Biochemist: The target is a DUF6265 domain-containing protein from Chitinophagaceae.

Target sequence: MRYSVLLLPLLVAACTEPPRKHFPQIEKLAWLEGRWQVISVPPSGTLPPDTTIESWTRENDSVLVATSWKYTGADSSFSERMRLEEHGGHLEFAATVPGQNEGKAVVFPGSDSGGITTFINDRHDFPQRIRYTPAGADAAVAEIAGHTDQGYQRFTFRMKRLR

Starting minibinder: EEEFYGSPKLSANPNELILKVKLYKKAKKIAKKIFPGDPEAAEALFDELAVVINREVNELFEELEKEEKEQ

Predicted starting complex, target first:
């Protein structure tokens, strides 16, 4: 009885691949984790101008949370709290600003188009659209947009990663 | 695409942001006219103007908010 050559099955390293993420939508925005300076004044000045520090941390596998603090010289003030959550395969952005909306969060469901997530709430006064876009490992752009009594407006803000 | 200098607020007054953008555009145009052919000097002048614009617009809108609360 002749045996054909036994091809040892190539043990593919499939069992060594990292586990699949349970929350693929939040992972599209996981690059937000860390501390960010929102550029408030060009770097040529002799005095430090107003600056905003936006700090994102992971609360759990499906949730990122952030705080935003404004610094003016030696003074600091809390600006807002943010939350990103994936539930049922959908992202949701929520922002809480002290003294606004009776302290309640304003919620912006995520909409994914072309691999870019935009957070949209057409019932909010302004903004109605929010987007975070990476610009390399240590840079990003925050965008807000919506209708105003001056027509449709769009504002972009440069962000630089702090360590 | 316009680079914005200032502190972003997700619920900020859009009229404040609109005014800042208009003033930054004007400041950039002026700086280029004062230093034609010298982009480094034009950028330095624009940066100084942007600091002043940010401060003055912030103060204006803080005063407007205070007046509205006192009514």
């Amino acid at each position: 009885m002749r045996y054909s050559v036994l091809l040892l099955p190539l043990l593919v390293a499939a069992c060594t691949e990292p586990p699949r993420k349970h929350f693929p939508q939040i992972e599209k925005l996981a690059w937000l984790e860390g501390r960010w300076q929102v550029i408030s004044v060009p770097p040529s000045g002799t005095l430090p101008p107003d600056t905003t520090i936006e700090s994102w941390t992971r609360e759990n596998d499906s949730v990122l949370v952030a705080t935003s603090w404004k610094y003016t010289g030696a003074d600091s003030s809390f600006s807002e709290r943010m939350r990103l959550e994936e539930h049922g395969g959908h992202l949701e952005f929520a922002a809480t600003v002290p003294g606004q909306n009776e302290g309640k969060a304003v919620v912006f469901p995520g909409s994914d188009s072309g691999g870019i997530t935009t957070f949209i709430n057409d019932r909010h006064d302004f903004p109605q659209r929010i987007r975070y876009t990476p610009a390399g490992a240590d840079a990003a752009v925050a965008e807000i947009a919506g209708h105003t009594d001056q027509g449709y407006q769009r504002f972009t803000f440069r962000m630089k990663r702090l360590r | 695409e316009e680079e914005f200098y200032g502190s972003p607020k997700l619920s900020a007054n859009p009229n404040e942001l609109i005014l800042k953008v208009k003033l930054y555009k004007k400041a950039k145009k002026i700086a280029k006219k004062i230093f034609p052919g010298d982009p480094e000097a034009a950028e330095a002048l624009f940066d100084e103007l942007a600091v002043v614009i940010n401060r003055e617009v912030n103060e204006l809108f803080e005063e407007l908010e205070k007046e509205e609360k006192e009514q």

Structural biologist: All the structures and outcomes here are model predictions, untested by experiment.

Biochemist: How does the binder edit L10->F compare with the starting design, our baseline, in affinity?

Structural biologist: It matches closely in the predictions. This loop leucine hydrogen-bonds through its backbone to target E80 and nestles against M82, F93, A95 and I130. Phenylalanine keeps those contacts and reaches H124, P127 and I144, so the greasy pocket seems to accept a ring without rewarding it.

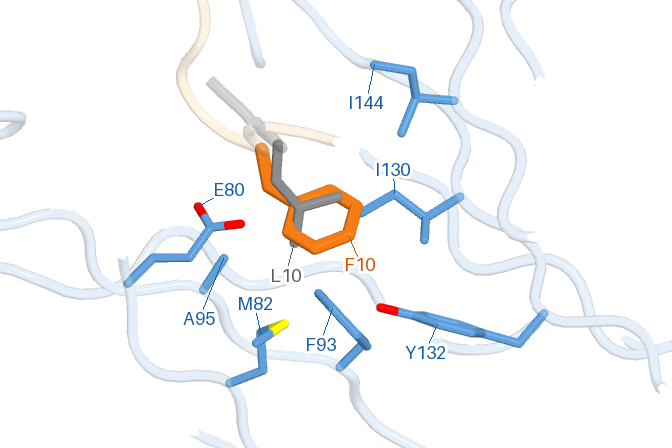
L10->F beside target M82, F93, A95 and I130, with the old side chain gray, the new one orange and target residues blue. Here and below, any dashes link polar atoms that lie close in one sampled model; the text goes by what most predictions agree on, which may be fewer bonds.

Biochemist: How does binding shift, if at all, with E1->V, F4->Y and P8->E?

Structural biologist: Predicted binding shifts sharply downward, with no reliable pose. In the binder's opening loop, E1 and F4 only graze the target, while P8 rests on target V38 and F157. A charge may suit that nonpolar spot poorly, but the edits can't be separated.

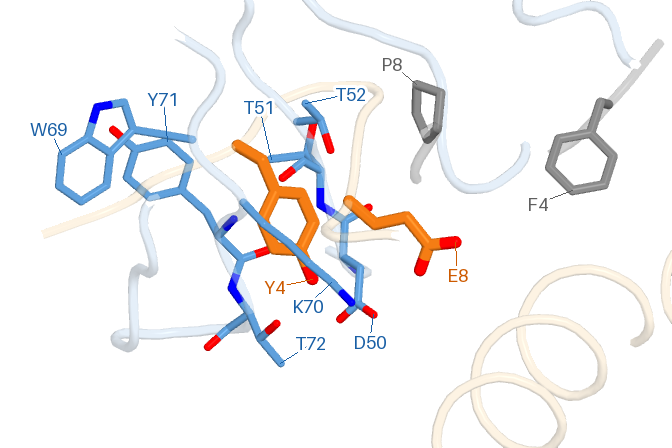
F4->Y and P8->E, laid onto the baseline pose near target D50, T52 and K70.

Biochemist: What does S11->N do to binding?

Structural biologist: Nothing notable is predicted. Asparagine keeps the loop serine's hydrogen bond to target Q100, adds another to S79 and touches V97. Binder I18 meanwhile loses target F155, which may offset the gain.

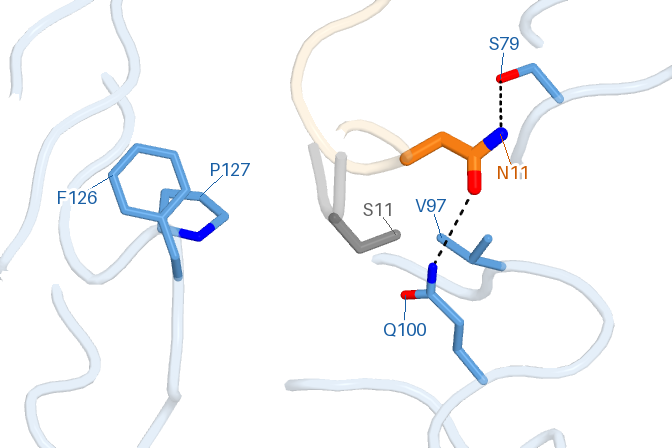
S11->N with target S79, V97 and Q100.

Biochemist: How does E1->L measure up?

Structural biologist: Its computed affinity is about level with the baseline. The terminal glutamate only brushes target R154 and T156, and leucine finds no lasting partner, so little seems at stake.

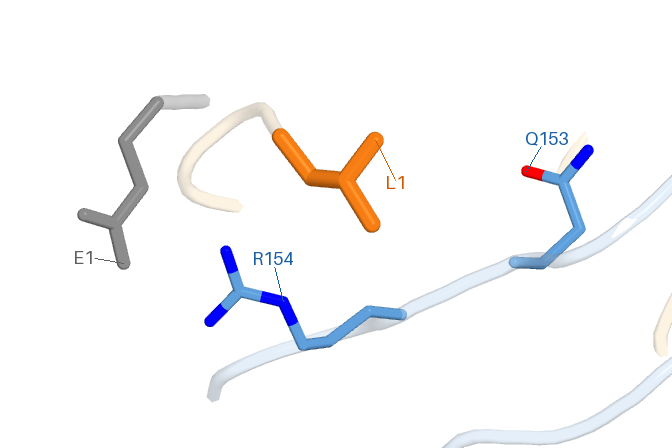
E1->L near target Q153 and R154, with the old binder laid onto the new pose.

Biochemist: Does binding move with N15->D?

Structural biologist: It isn't predicted to. This first-helix asparagine skims target D149 and Q150, and aspartate skims only Q150. New contacts elsewhere, including backbone pairing of binder F4 with target T156, bring no clear benefit.

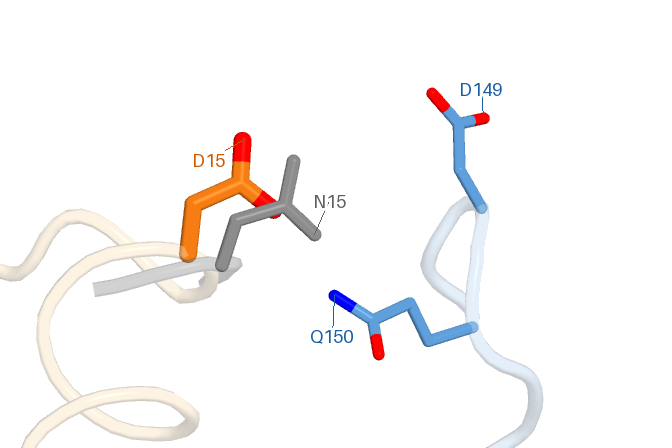
N15->D beside target D149 and Q150.

Biochemist: What do L10->F, F46->Y and D47->E do together?

Structural biologist: Modelled binding holds steady. F10 again fills the pocket and reaches target I144. On the second helix, Y46 settles against target P42, while E47 gives up P42 and keeps S44. The binder's loop gains backbone bonds, but its P8 leaves target F157. It looks like an even trade.

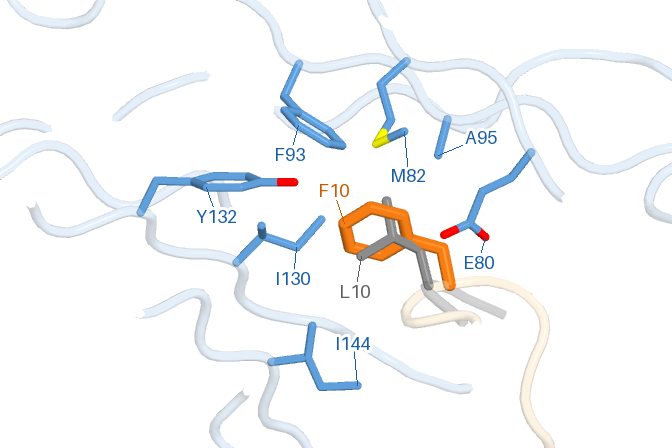
L10->F among target M82, F93, I130 and I144.

Biochemist: Where does a design with E2->D, P39->E and E48->A stand?

Structural biologist: Close to the baseline in predicted affinity. None of the original residues has a steady target contact. Afterward, D2 just grazes target T156, and positions 39 and 48 on the second helix remain free, which probably explains the tolerance. Binder F4 pairs with target T156 again, to no evident advantage.

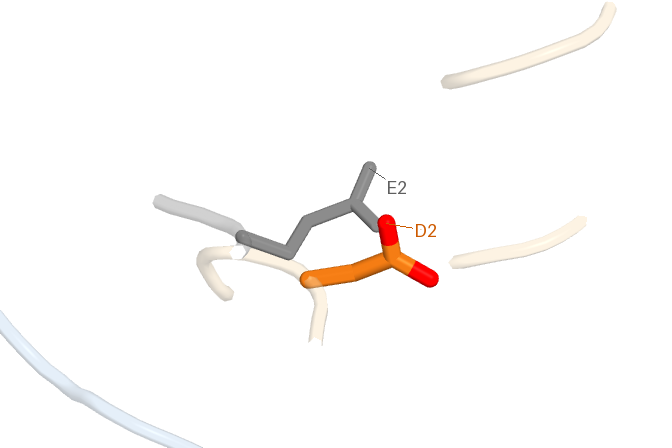
E2->D, with no target residue near enough to draw.

Biochemist: Is there a shift with G6->N, S7->R and L10->K?

Structural biologist: Predicted binding goes down, and no dependable pose emerges. In the baseline, G6 lies lightly against target S40 and F157, S7 hydrogen-bonds to T52, and L10 occupies the hydrophobic pocket. Burying lysine there is probably costly, though the other loop edits could contribute.

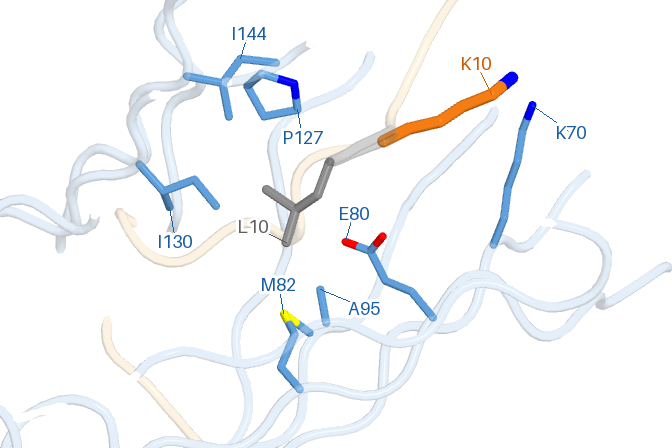
L10->K, laid onto the baseline pose near target E80, M82 and I130.

Biochemist: What does F4->V do to binding?

Structural biologist: It greatly strengthens predicted binding, and this design becomes the baseline. Phenylalanine only brushes target I39, T156 and R158. Valine sits against F155 and F157 and makes a backbone hydrogen bond with T156. Binder E2 now pairs with the backbone of target R154 and T156, and binder E1 touches T156, although P8 leaves target F157.

Valine's branched side chain favors an extended backbone, so I infer that it helps this segment lie along the target's strand. The bond from position 4 alone seems insufficient, since it also appears with phenylalanine in designs that gain nothing.

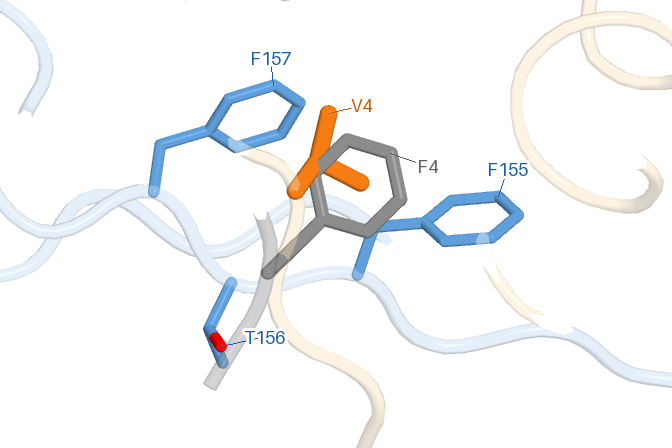
F4->V against target F155, T156 and F157.

Biochemist: How does E48->V compare with that baseline?

Structural biologist: The predicted affinities are much alike. E48 now touches target S44, and valine drops that contact, while binder R55 gains a hydrogen bond to the backbone of target P48. Position 48 appears peripheral.

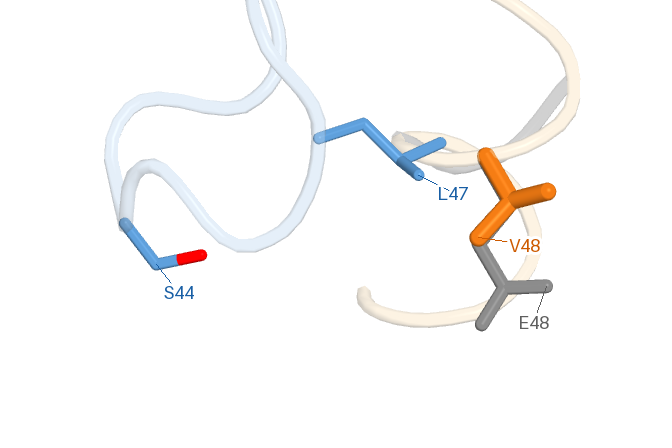
E48->V near target S44 and L47.

Biochemist: How does binding respond to E1->V, E3->M and P14->A?

Structural biologist: It falls steeply in the model, leaving no trustworthy pose. Methionine can't reproduce E3's salt bridge with target R158, and alanine replaces the first-helix proline that leans on target F126. Either loss could outweigh removing E1, which touches target T156 but lies near the like-charged E143.

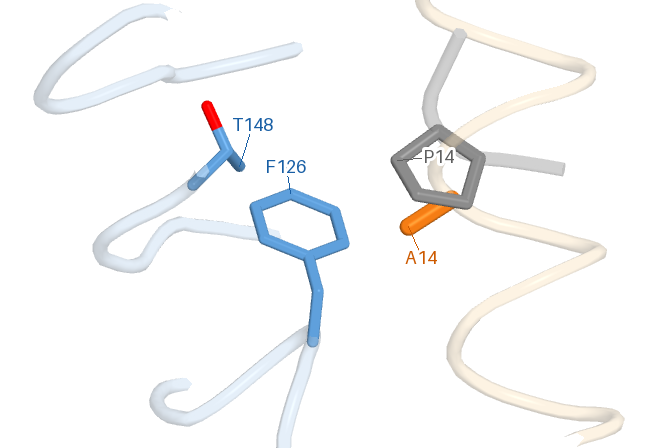
P14->A beside target F126 and T148.

Biochemist: What is the effect of Y5->R, P8->R and L17->F?

Structural biologist: They greatly weaken predicted binding. Position 5 trades packing on target V41 for contact and a hydrogen bond with S40. P8 sits against target K70 and S79, whereas arginine makes only glancing contacts, and binder S11 loses its bonds to target E80. On the first helix, F17 adds target I144 and F157 to F155. I suspect disruption of the loop outweighs that extra packing.

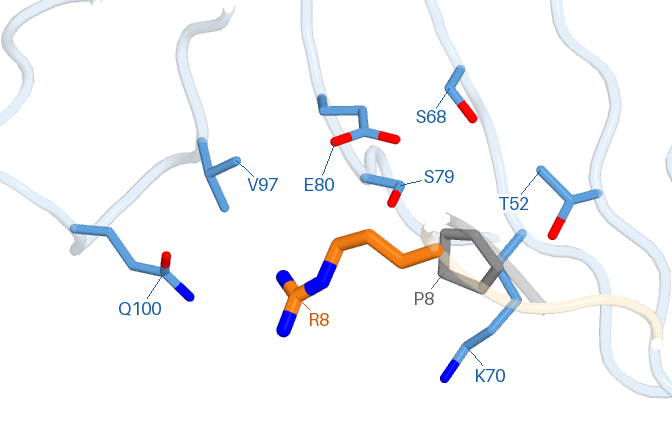
P8->R near target T52, K70, S79 and E80.

Biochemist: How does a design with L10->Y, P14->L and D47->L compare?

Structural biologist: It falls far short in predicted affinity and has no convincing pose. The edits replace L10 in the pocket, P14 on target F126 and D47 on target P42. Phenylalanine is tolerated at position 10 in the starting design, so tyrosine's hydroxyl may be unwelcome, but losing the proline is also plausible as a cause.

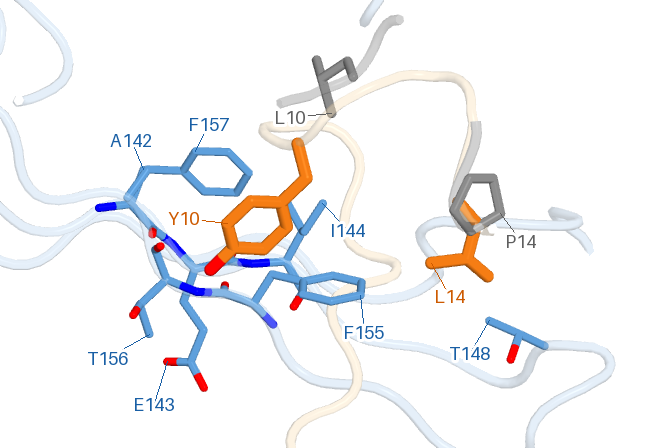
L10->Y and P14->L, laid onto the baseline pose near target I144, T148 and F157.

Biochemist: Which way, if either, does binding go with V4->F, K9->R and E48->A?

Structural biologist: Far downward, by prediction. Phenylalanine keeps target F157 but loses F155 and the T156 backbone bond, and binder E2 comes unpaired too. Binder K9 forms a salt bridge with target E54, hydrogen-bonds to E80 and Y132, and packs against Y132, A142, I144 and F157. Arginine retains only the salt bridge, and A48 lets go of target S44. Undoing the valine probably accounts for much, so arginine's share is uncertain.

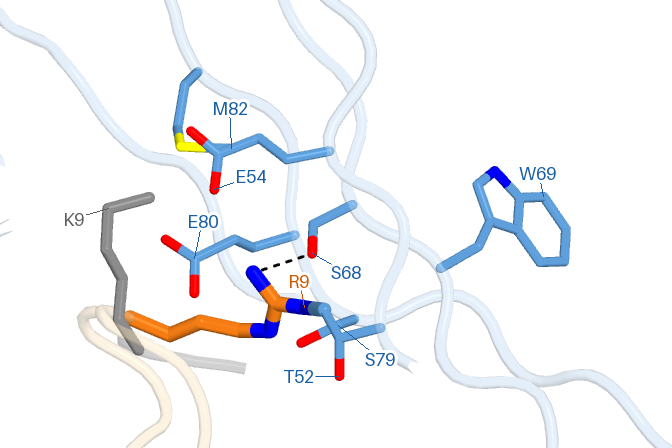
K9->R near target T52, E54 and E80.

Biochemist: What happens with E2->W, Y5->K and P14->L?

Structural biologist: Computed binding weakens greatly, and no pose is credible. E2 pairs with the target's strand, Y5 covers target V41, and P14 meets target F126. Every design that replaces P14 fares badly, which is suggestive, but each carries other edits.

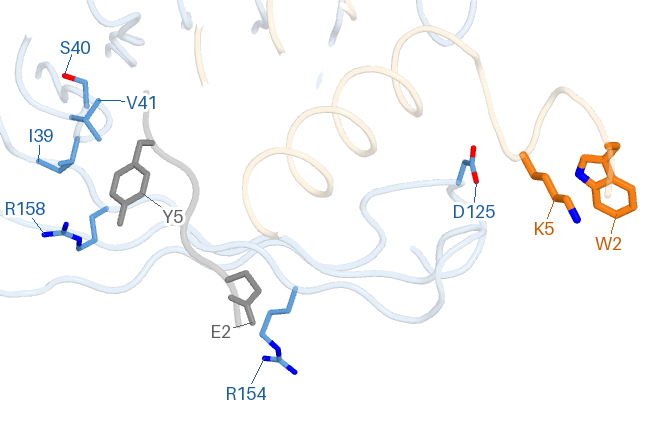
Y5->K and E2->W, laid onto the baseline pose near target V41, R154 and R158.

Biochemist: How do E2->D, N15->D and R55->L stand against the baseline?

Structural biologist: They outperform it in predicted affinity, and all are carried forward as the new baseline. D15 turns a faint contact with target Q150 into a hydrogen bond. D2 keeps the backbone pairing with target T156 but loses R154, and binder E1 slips off T156. On the second helix, position 55 goes from grazing target L47 and P48 to grazing T72. The new bond may help, but N15->D alone is neutral in the starting design, and the contacts don't fully explain the gain.

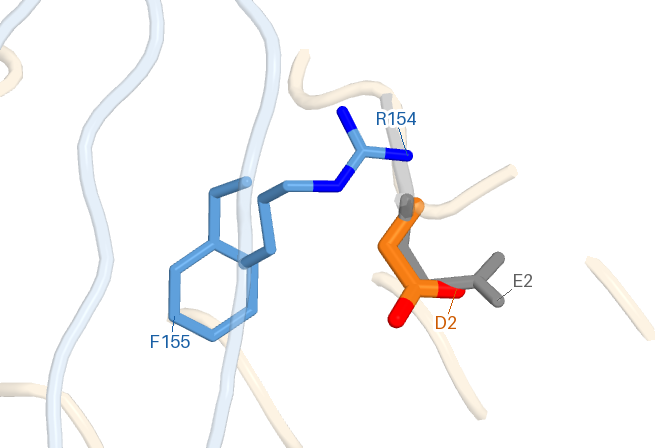
E2->D beside target R154 and F155.

Biochemist: Does V4->P shift binding?

Structural biologist: It shifts far downward in the prediction. Proline still touches target F157 but loses F155 and the backbone bond with T156. Binder D2 also loses T156, and binder G6 loses its pairing with target I39 and T52. Proline has no amide hydrogen to donate and restricts the backbone, which likely unzips the segment.

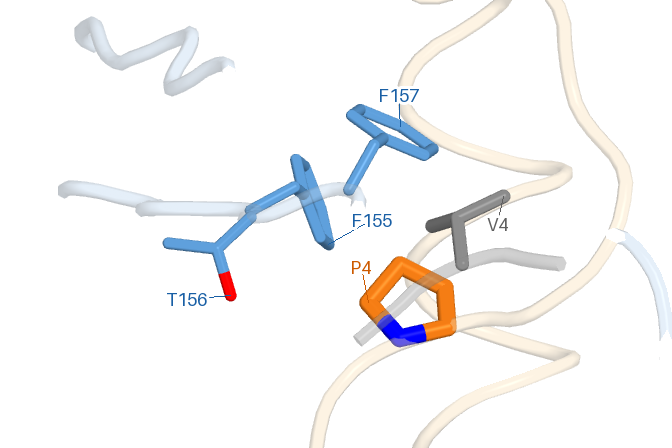
V4->P against target F155, T156 and F157.

Biochemist: What do D2->N, L17->I and K20->Q do?

Structural biologist: They greatly weaken modelled binding, though the local contacts look harmless. N2 keeps target T156 and adds R154 and F155, I17 still meets F155, and Q20 removes a positive charge near target K70. Elsewhere, binder K22 gains a bond to target Q150, but G6 loses its backbone pairing with target T52, P8 leaves K70, and K9 leaves I144. The loop may be less well seated, though I can't say which edit is responsible.

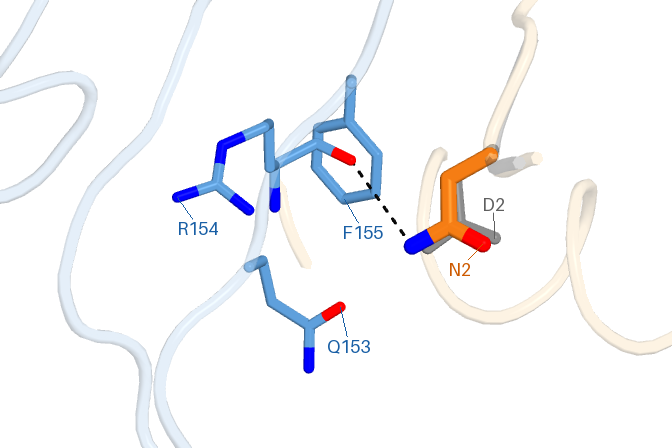
D2->N near target Q153, R154 and F155.

Biochemist: Which design is best overall?

Structural biologist: The one carrying F4->V, E2->D, N15->D and R55->L. Its predicted binding is far better than the starting design's, and its modelled interface is confident.

Final sequence: EDEVYGSPKLSANPDELILKVKLYKKAKKIAKKIFPGDPEAAEALFDELAVVINLEVNELFEELEKEEKEQ

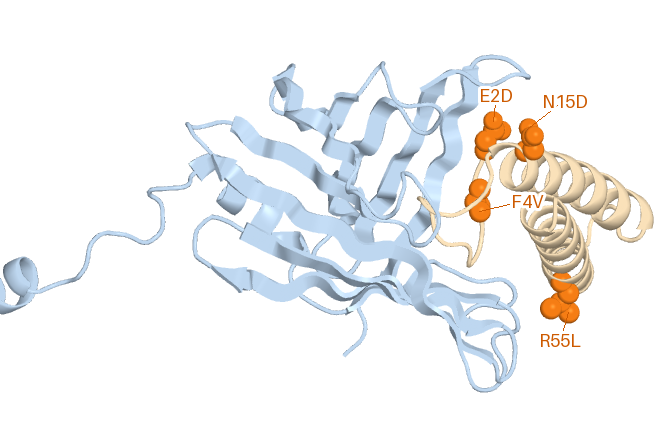
The whole final complex, with the target pale blue, the binder pale orange and side chains that differ from the start as orange spheres.

Biochemist: What does this target want from a binder?

Structural biologist: The predictions favor an extended opening segment whose backbone pairs with target T156 at binder positions 2 and 4, and with I39 and T52 at G6. The clearest preference is for a compact, branched valine at 4, against target F155 and F157. Around it, the best design has an acid at 3 for target R158, tyrosine at 5 on V41, proline at 8, and lysine at 9 reaching E54 and Y132. Position 10 suits leucine, or possibly phenylalanine, in the pocket of target M82, F93 and I130.

On the first helix, P14 covers target F126, hydrophobic residues at 17, 18 and 21 meet F155, and D15 bonds to Q150. The second helix adds packing around target V41 and P42, and asparagines at 54 and 58 bond to D50. Binder positions 1, 39 and 48 look comparatively forgiving.

The predictions argue against proline or an aromatic ring at 4. More tentatively, because those edits come in groups, they argue against charges at 8 or 10 and against replacing P14. Extra contacts alone are no guide to better predicted binding, particularly when the loop loses its backbone pairing.